Interviewer: The target is 3-isopropylmalate dehydratase from Sphingomonas, possibly just one domain of it: MTPWRPLSARAAVLASPDIDTDKILPARFMKGLERHGLGVHLFADVRTGDPAYALAADRAIIVAGRNFGSGSSREHAVWALTGHGIRCVIAPSFGSIFAGNAASNGLLLATVSDADLATLADHLAAVPDAPVAVDLHAQEIRTGNIMVGFAIDPAVREALIAGLDDIGRTLRHQDAIAAYEAAH

The starting binder is a nanobody: QVQLVESGGGSVQAGGSLRLSCAASGSFDYVLILGWFRQAPGKEREGVAALLKIDGETYYADSVKGRFTVSLDNAKNTVYLQMNSLKPEDTALYYCAAYALLKEGGSGYRLIKYWGQGTQVTVSA

Predicted starting complex, target first:
């Protein structure tokens, strides 16, 4: 059995639609090819006027409105999110270029229905510090008594499960390593 | 193709620390899991630590938990293994590994493991 653990973290709710890559990381910080150090600039232009965008360090999950990450093709917005410590964004949809960039840069994008997003957002507005569990194996998000399904790229999901099964057997047990080597 | 080159191995006294580096080149963008393995003389290769690139989750063998830390510097395409409180039983050849998706013809995918050449760690009693 895989040693997979669900991601469990507190969430920030940014339920506005169309949060674009310029809001995520202003264009003035997108110079060059540097990817490190961008996390301190996350939402730099909007967070001074709206404290919801000044994410606390323990908020590794964003619950967002549709079309999150719309706009330009640059990976810098993804690097700003991951550099701040964001590990997952839950939304009804994502900008297509942003979604492609996220998969290669360690940012999990979990697609839910509009109705399920509203349910999650309402709960977290009432209980802002509630842990949110994102179970990639089950494709379920859980917080409090709420459980909703989510989608990701099935090829990515199957590869992660297969790789975790392979390395997890060798991490836990010398007997498992011996059995693997004998079978091969 | 992904190429992995380890460095940072050496000899230390028990209780010491070492930091291994694994520099990646080639098609790193399709790597989903980065791991460290080790093989002691006369023993089978065993997993030490893993990092899932998609969400940053880390996993450790029970024998190293609390002593070793795996991390990734995306800007340098480099994965690290910080090894603290080293013991003689940690003596081994340490390998970096990458688990990557290879797109096959049509709509199929295959999981491929890539290995580094290894770097020796020797811990004296």

With each chain numbered sequentially, how does it sit?

Designer: All three binding loops take part. The binder's Leu32 and Ile33 lie against the target's Leu160, Gly163 and Leu164, its second loop reaches target Trp4 and Arg5, and its Tyr99 and Lys113 meet target Asp166. Every structure here, and every gain or loss, is a computational estimate, not a measurement.

Interviewer: The first step pairs D29N with L32Y. Do they weaken the interaction?

Designer: No, it is predicted to tighten greatly, and both carry forward. Binder Leu32 rests only on target Leu160. Tyrosine keeps that contact, reaches Gly106 and Leu108, and hydrogen bonds to the backbone of Ala103. Position 29, also in the first loop, only grazes the target either way. A large ring with a polar tip seems to suit this patch, though the pair shares the credit.

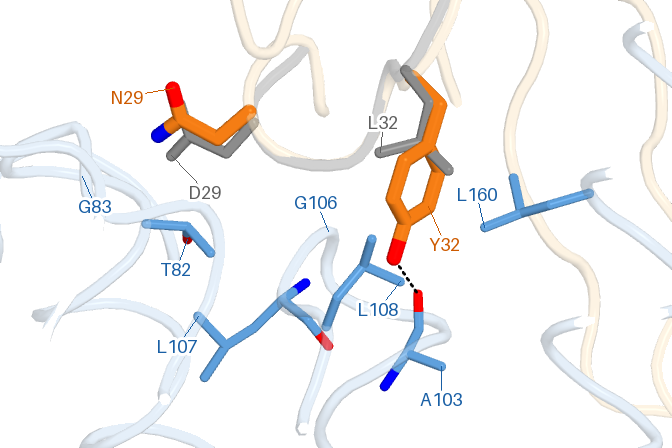
L32Y and D29N near target Ala103, Gly106, Leu108 and Leu160, with old side chains gray, new ones orange and target residues blue. Throughout, dashed lines are the polar contacts of just the one model drawn; only those that persist from model to model count as bonds in the text.

Interviewer: Tell me if S27L with K103T compromises binding.

Designer: Yes, predicted binding is badly compromised, and no reliable pose emerges. In the current lead, binder Ser27 skims target Arg35, while Lys103 in the third loop hydrogen bonds to the backbone of target Gly100. Threonine may be too short for that, but either replacement could be responsible.

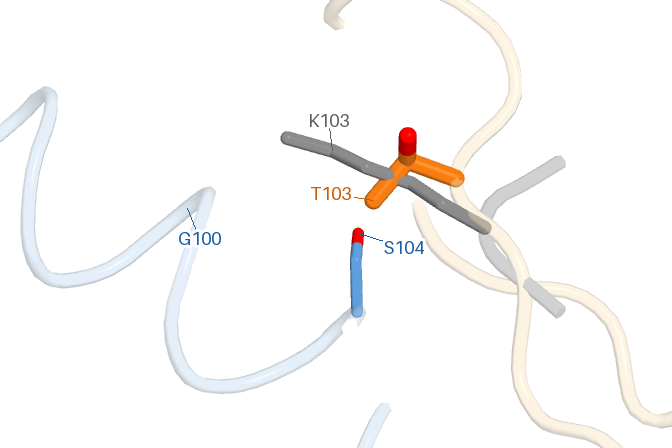
K103T beside target Gly100 and Ser104.

Interviewer: Is Y30H with Y32L an upgrade over the current lead?

Designer: No, it's a steep predicted downgrade. Binder Tyr30 leans on target Arg35 and Asn105, whereas histidine here just brushes Ser104. Leu32 retains only target Leu160, giving up the bond to Ala103. Binder Lys53 also nears the like-charged target Arg35. This step cannot separate the two replacements.

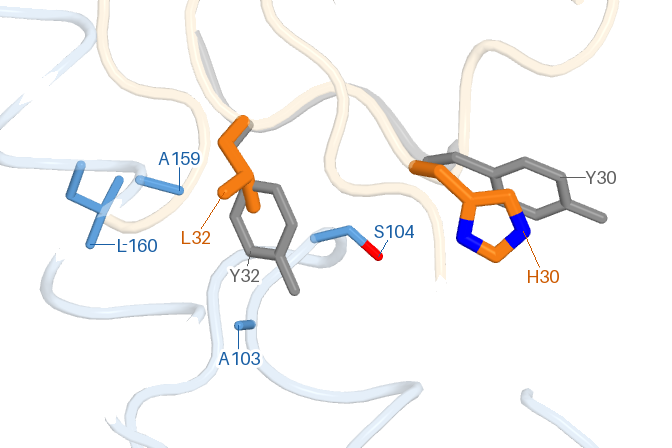
Y32L and Y30H near target Ala103, Ser104 and Leu160, with the old binder laid onto the new pose.

Interviewer: How does the variant with N29V and Y59L fare?

Designer: Much worse, by prediction. Binder Tyr59, in the second loop, touches target Thr2 and hydrogen bonds to the backbone of Arg5. Leucine has no polar group to offer and settles against Leu171 instead. Position 29 stays marginal, so the lost hold on the target's N-terminus is a plausible, unproven cause.

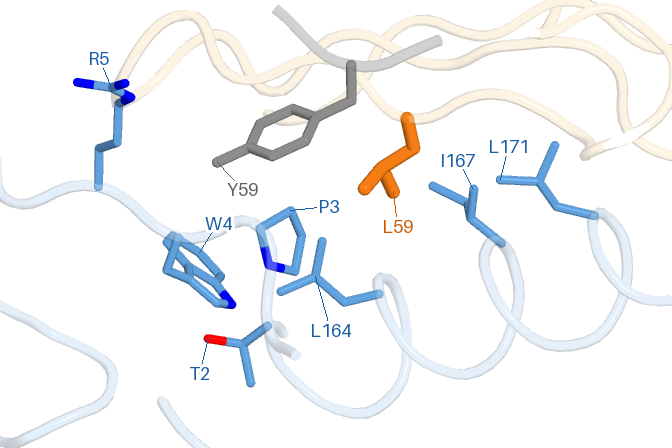
Y59L among target Thr2, Trp4, Arg5 and Leu171.

Interviewer: Do N29D and Y99I weaken the interaction?

Designer: Yes, sharply in the prediction, leaving the binder's placement uncertain. Binder Tyr99, in the third loop, lies against target Ile167, and a shorter, branched isoleucine may not cover that helix as a ring does. The charge restored at binder position 29 could also matter.

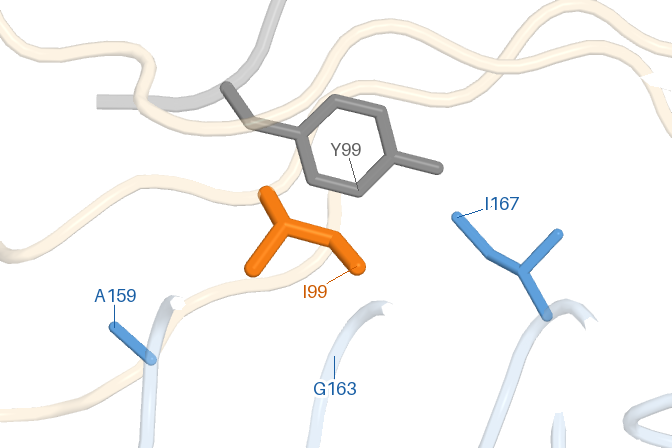
Y99I near target Ala159, Gly163 and Ile167.

Interviewer: Tell me if L111N compromises binding.

Designer: Yes, the modelled loss is large. Binder Leu111, in the third loop, rests on target Gly163, while asparagine hydrogen bonds to the backbone of Ala159. Meanwhile, binder Tyr32 loses its bond to target Ala103 and its contact with Leu108. The new bond apparently doesn't repay the disturbance elsewhere.

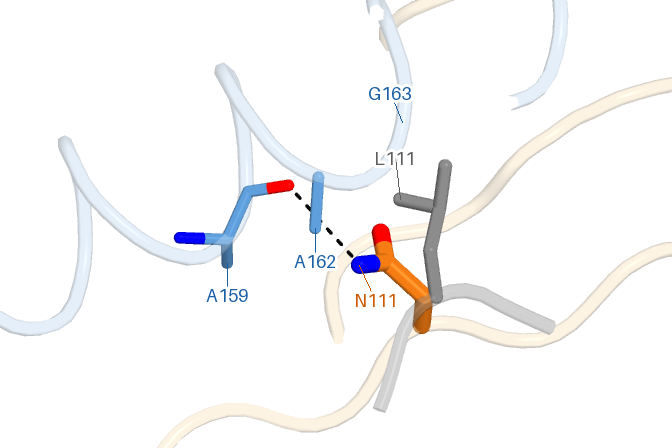
L111N near target Ala159, Ala162 and Gly163, with the old binder laid onto the new pose.

Interviewer: Is Y99N an upgrade?

Designer: No, it's a major predicted downgrade, with no dependable pose. This time the binder's Tyr99 is replaced alone. A small amide is probably a poor substitute for a broad ring against the target's hydrophobic Ile167.

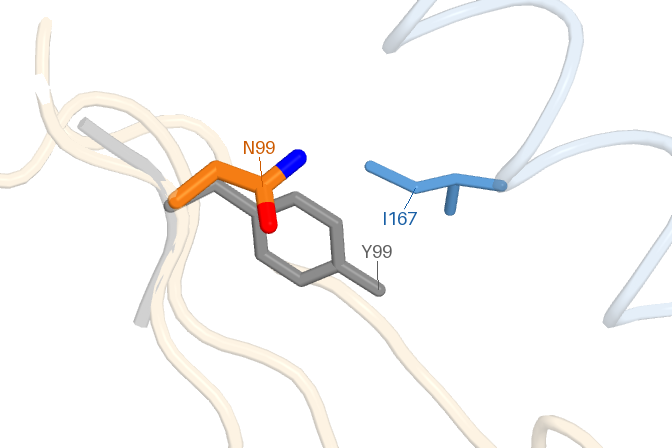
Y99N near target Ile167, with the variant laid onto the earlier design's pose.

Interviewer: How does Y59Q with L102F fare against the current lead?

Designer: It is predicted to fare better, and both replacements stay. Binder Gln59 trades tyrosine's bond to target Arg5 for bonds to the backbones of Thr2 and Pro3, and lies against Trp4. Binder Ala50 and Glu57 also gain contact with Trp4, and Asp55 with Leu7. A flexible amide seems suited to this exposed backbone. Position 102, in the third loop, makes no lasting contact before or after, but an indirect contribution is possible.

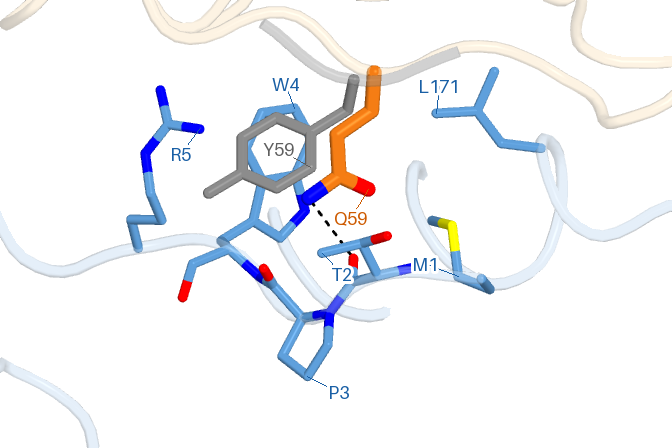
Y59Q beside target Thr2, Pro3, Trp4 and Arg5.

Interviewer: Do Y99V and L101F weaken the interaction?

Designer: Yes, the predicted weakening is severe, and the pose becomes unreliable. In the current lead, binder Tyr99 spans target Gly163, Asp166 and Ile167 and hydrogen bonds to Asp166, while Leu101 touches target Ala103. Valine lacks both the reach and the hydroxyl, which fits the other results at 99, though Phe101 might also crowd the site.

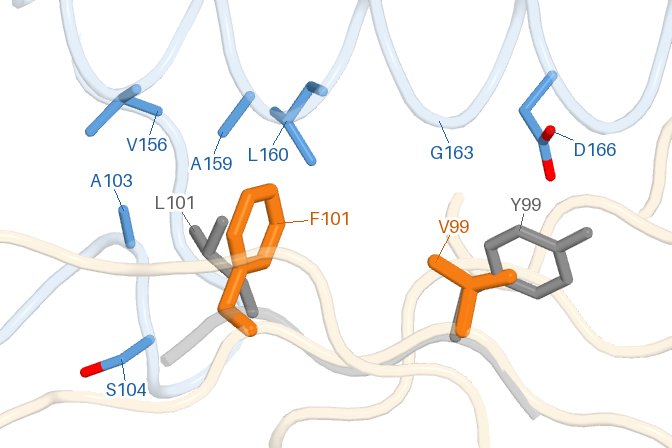
L101F and Y99V near target Ala103, Gly163 and Asp166, with the variant laid onto the earlier design's pose.

Interviewer: Tell me if Y30H on its own compromises binding.

Designer: It doesn't; it greatly strengthens predicted binding and joins the current lead. Binder Tyr30 rests against target Ser104 and Asn105. The smaller histidine keeps Ser104 and hydrogen bonds to its backbone, suggesting a closer fit to this polar loop. Binder Glu46, in the framework, also gains a bond to target Gln174. That casts suspicion on Y32L in the earlier pairing, although the background differs.

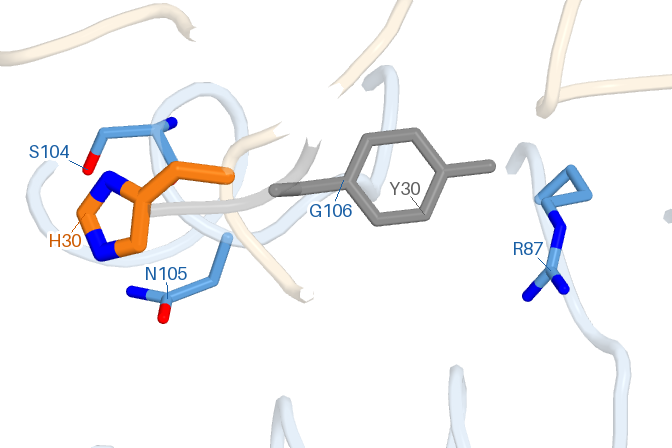
Y30H beside target Ser104, Asn105 and Gly106.

Interviewer: Is Y32L alone an upgrade?

Designer: No, it's a large predicted downgrade. Leucine keeps target Leu160 but gives up Gly106, Leu108 and Ala103, including the hydrogen bond. Binder Ile33, Ile54 and Glu57 lose contacts too. This isolates the value of Tyr32, which seems to help seat the wider interface.

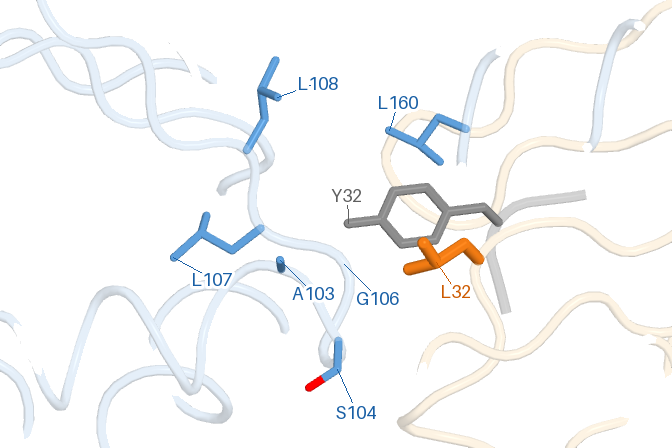
Y32L among target Ala103, Gly106, Leu108 and Leu160.

Interviewer: How does Y32H with S107T fare?

Designer: Far worse, as modelled. Binder His32 preserves the bond to target Ala103 and the contact with Leu160, but no longer reaches Gly106 or Leu108. Binder position 107, in the third loop, just grazes target Ala155 either way. The hydrogen bond alone appears insufficient, though Thr107 may share the blame.

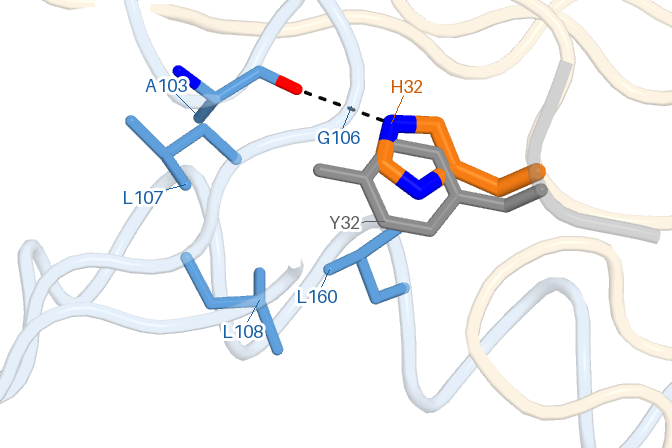
Y32H among target Ala103, Gly106, Leu108 and Leu160.

Interviewer: Do Y32R and F102Q weaken the interaction?

Designer: Yes, substantially, according to the prediction. Binder Arg32 bonds to target Ala103 and touches Gly106 and Leu160, yet misses Leu108, as leucine and histidine do. A charged, flexible chain probably suits those leucines less than a ring. Binder Gln102 also loses a faint touch on target Ser104, and Leu101 leaves Ala103, so the cause may be shared.

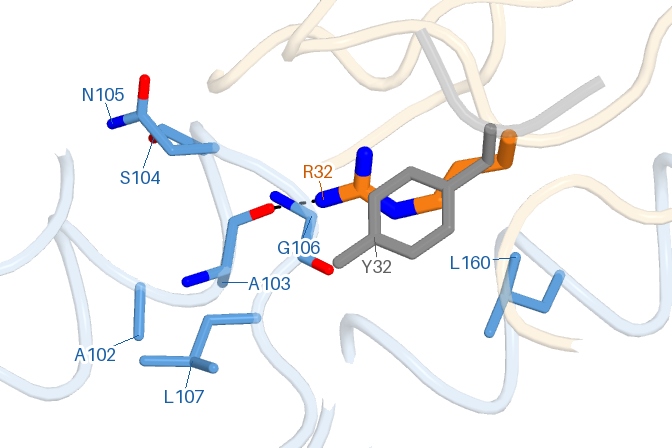
Y32R near target Ala103, Gly106 and Leu160.

Interviewer: Tell me if N29M with E57Y compromises binding.

Designer: Yes, heavily in the model, and the binder shifts. In the current lead, binder Asn29 hydrogen bonds to target Asn105 and pairs backbones with Gly106, while methionine merely touches Asn105. Binder Glu57, in the second loop, lies along target Trp4 and Arg5 and bonds to the latter's backbone, while tyrosine moves to His137. Two polar attachments disappear together, and either could explain the drop.

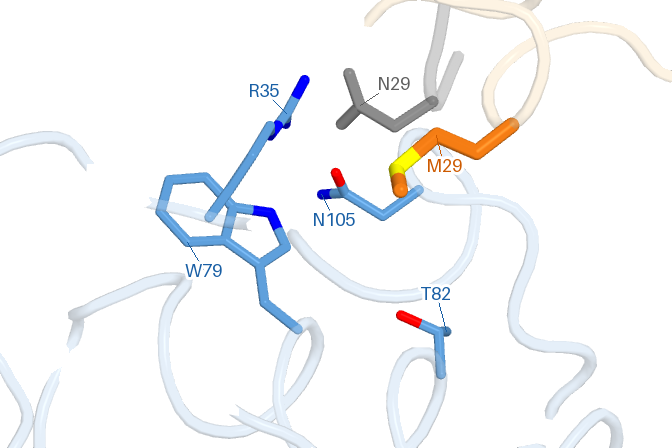
N29M near target Arg35, Trp79, Thr82 and Asn105.

Interviewer: Is I33M with K113I an upgrade?

Designer: No, it's a sharp predicted downgrade, without a trustworthy pose. Binder Ile33 fits against target Gly163, Leu164 and Ile167, and Lys113 forms a salt bridge with Asp166. Isoleucine cannot make that bridge, and methionine may fit the helix less snugly, but their effects aren't separated.

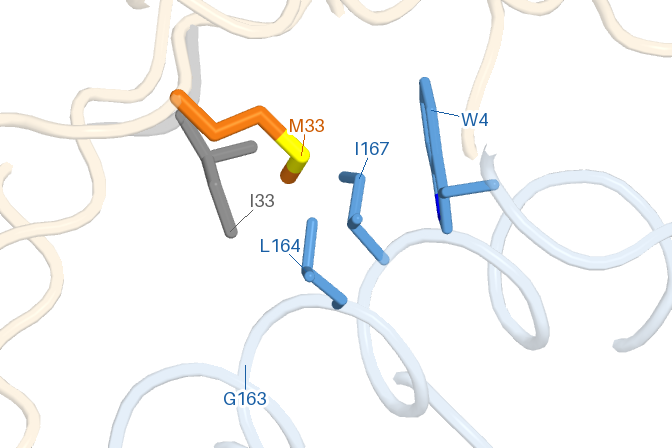
I33M near target Gly163, Leu164 and Ile167, with the variant laid onto the earlier design's pose.

Interviewer: Which design comes out best overall?

Designer: The one carrying D29N, Y30H, L32Y, Y59Q and L102F, with a confidently modelled interface and far better predicted binding than the start: QVQLVESGGGSVQAGGSLRLSCAASGSFNHVYILGWFRQAPGKEREGVAALLKIDGETQYADSVKGRFTVSLDNAKNTVYLQMNSLKPEDTALYYCAAYALFKEGGSGYRLIKYWGQGTQVTVSA

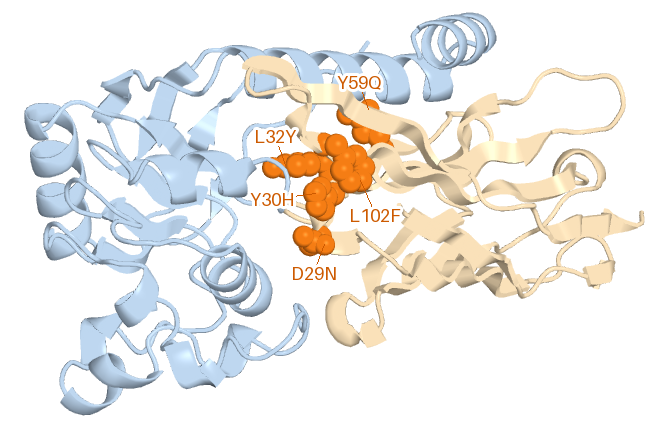
The whole final complex, with the target pale blue, the binder pale orange and side chains that differ from the start as orange spheres.

Interviewer: What does this target want from a binder?

Designer: The predictions favor holding three regions. Around the target's Ala103 to Leu108, they favor binder Tyr32, which combines a backbone hydrogen bond with a ring spanning Leu108 and Leu160, alongside the polar His30 and Asn29. Along the target helix bearing Gly163 to Ile167, they favor aromatic Tyr99 and hydrophobic Ile33, with positive Lys113 opposite Asp166. At the target's N-terminus, they favor polar side chains such as Gln59 and Glu57, which bond to backbone while lying against Trp4.

The clearest things to avoid, each tried alone, are leucine at binder position 32 and asparagine at 99 or 111. The preferences at 29, 33, 57, 59 and 113 rest on paired replacements and are less certain. Throughout, a hydrogen bond seems to help most when the surrounding contacts survive.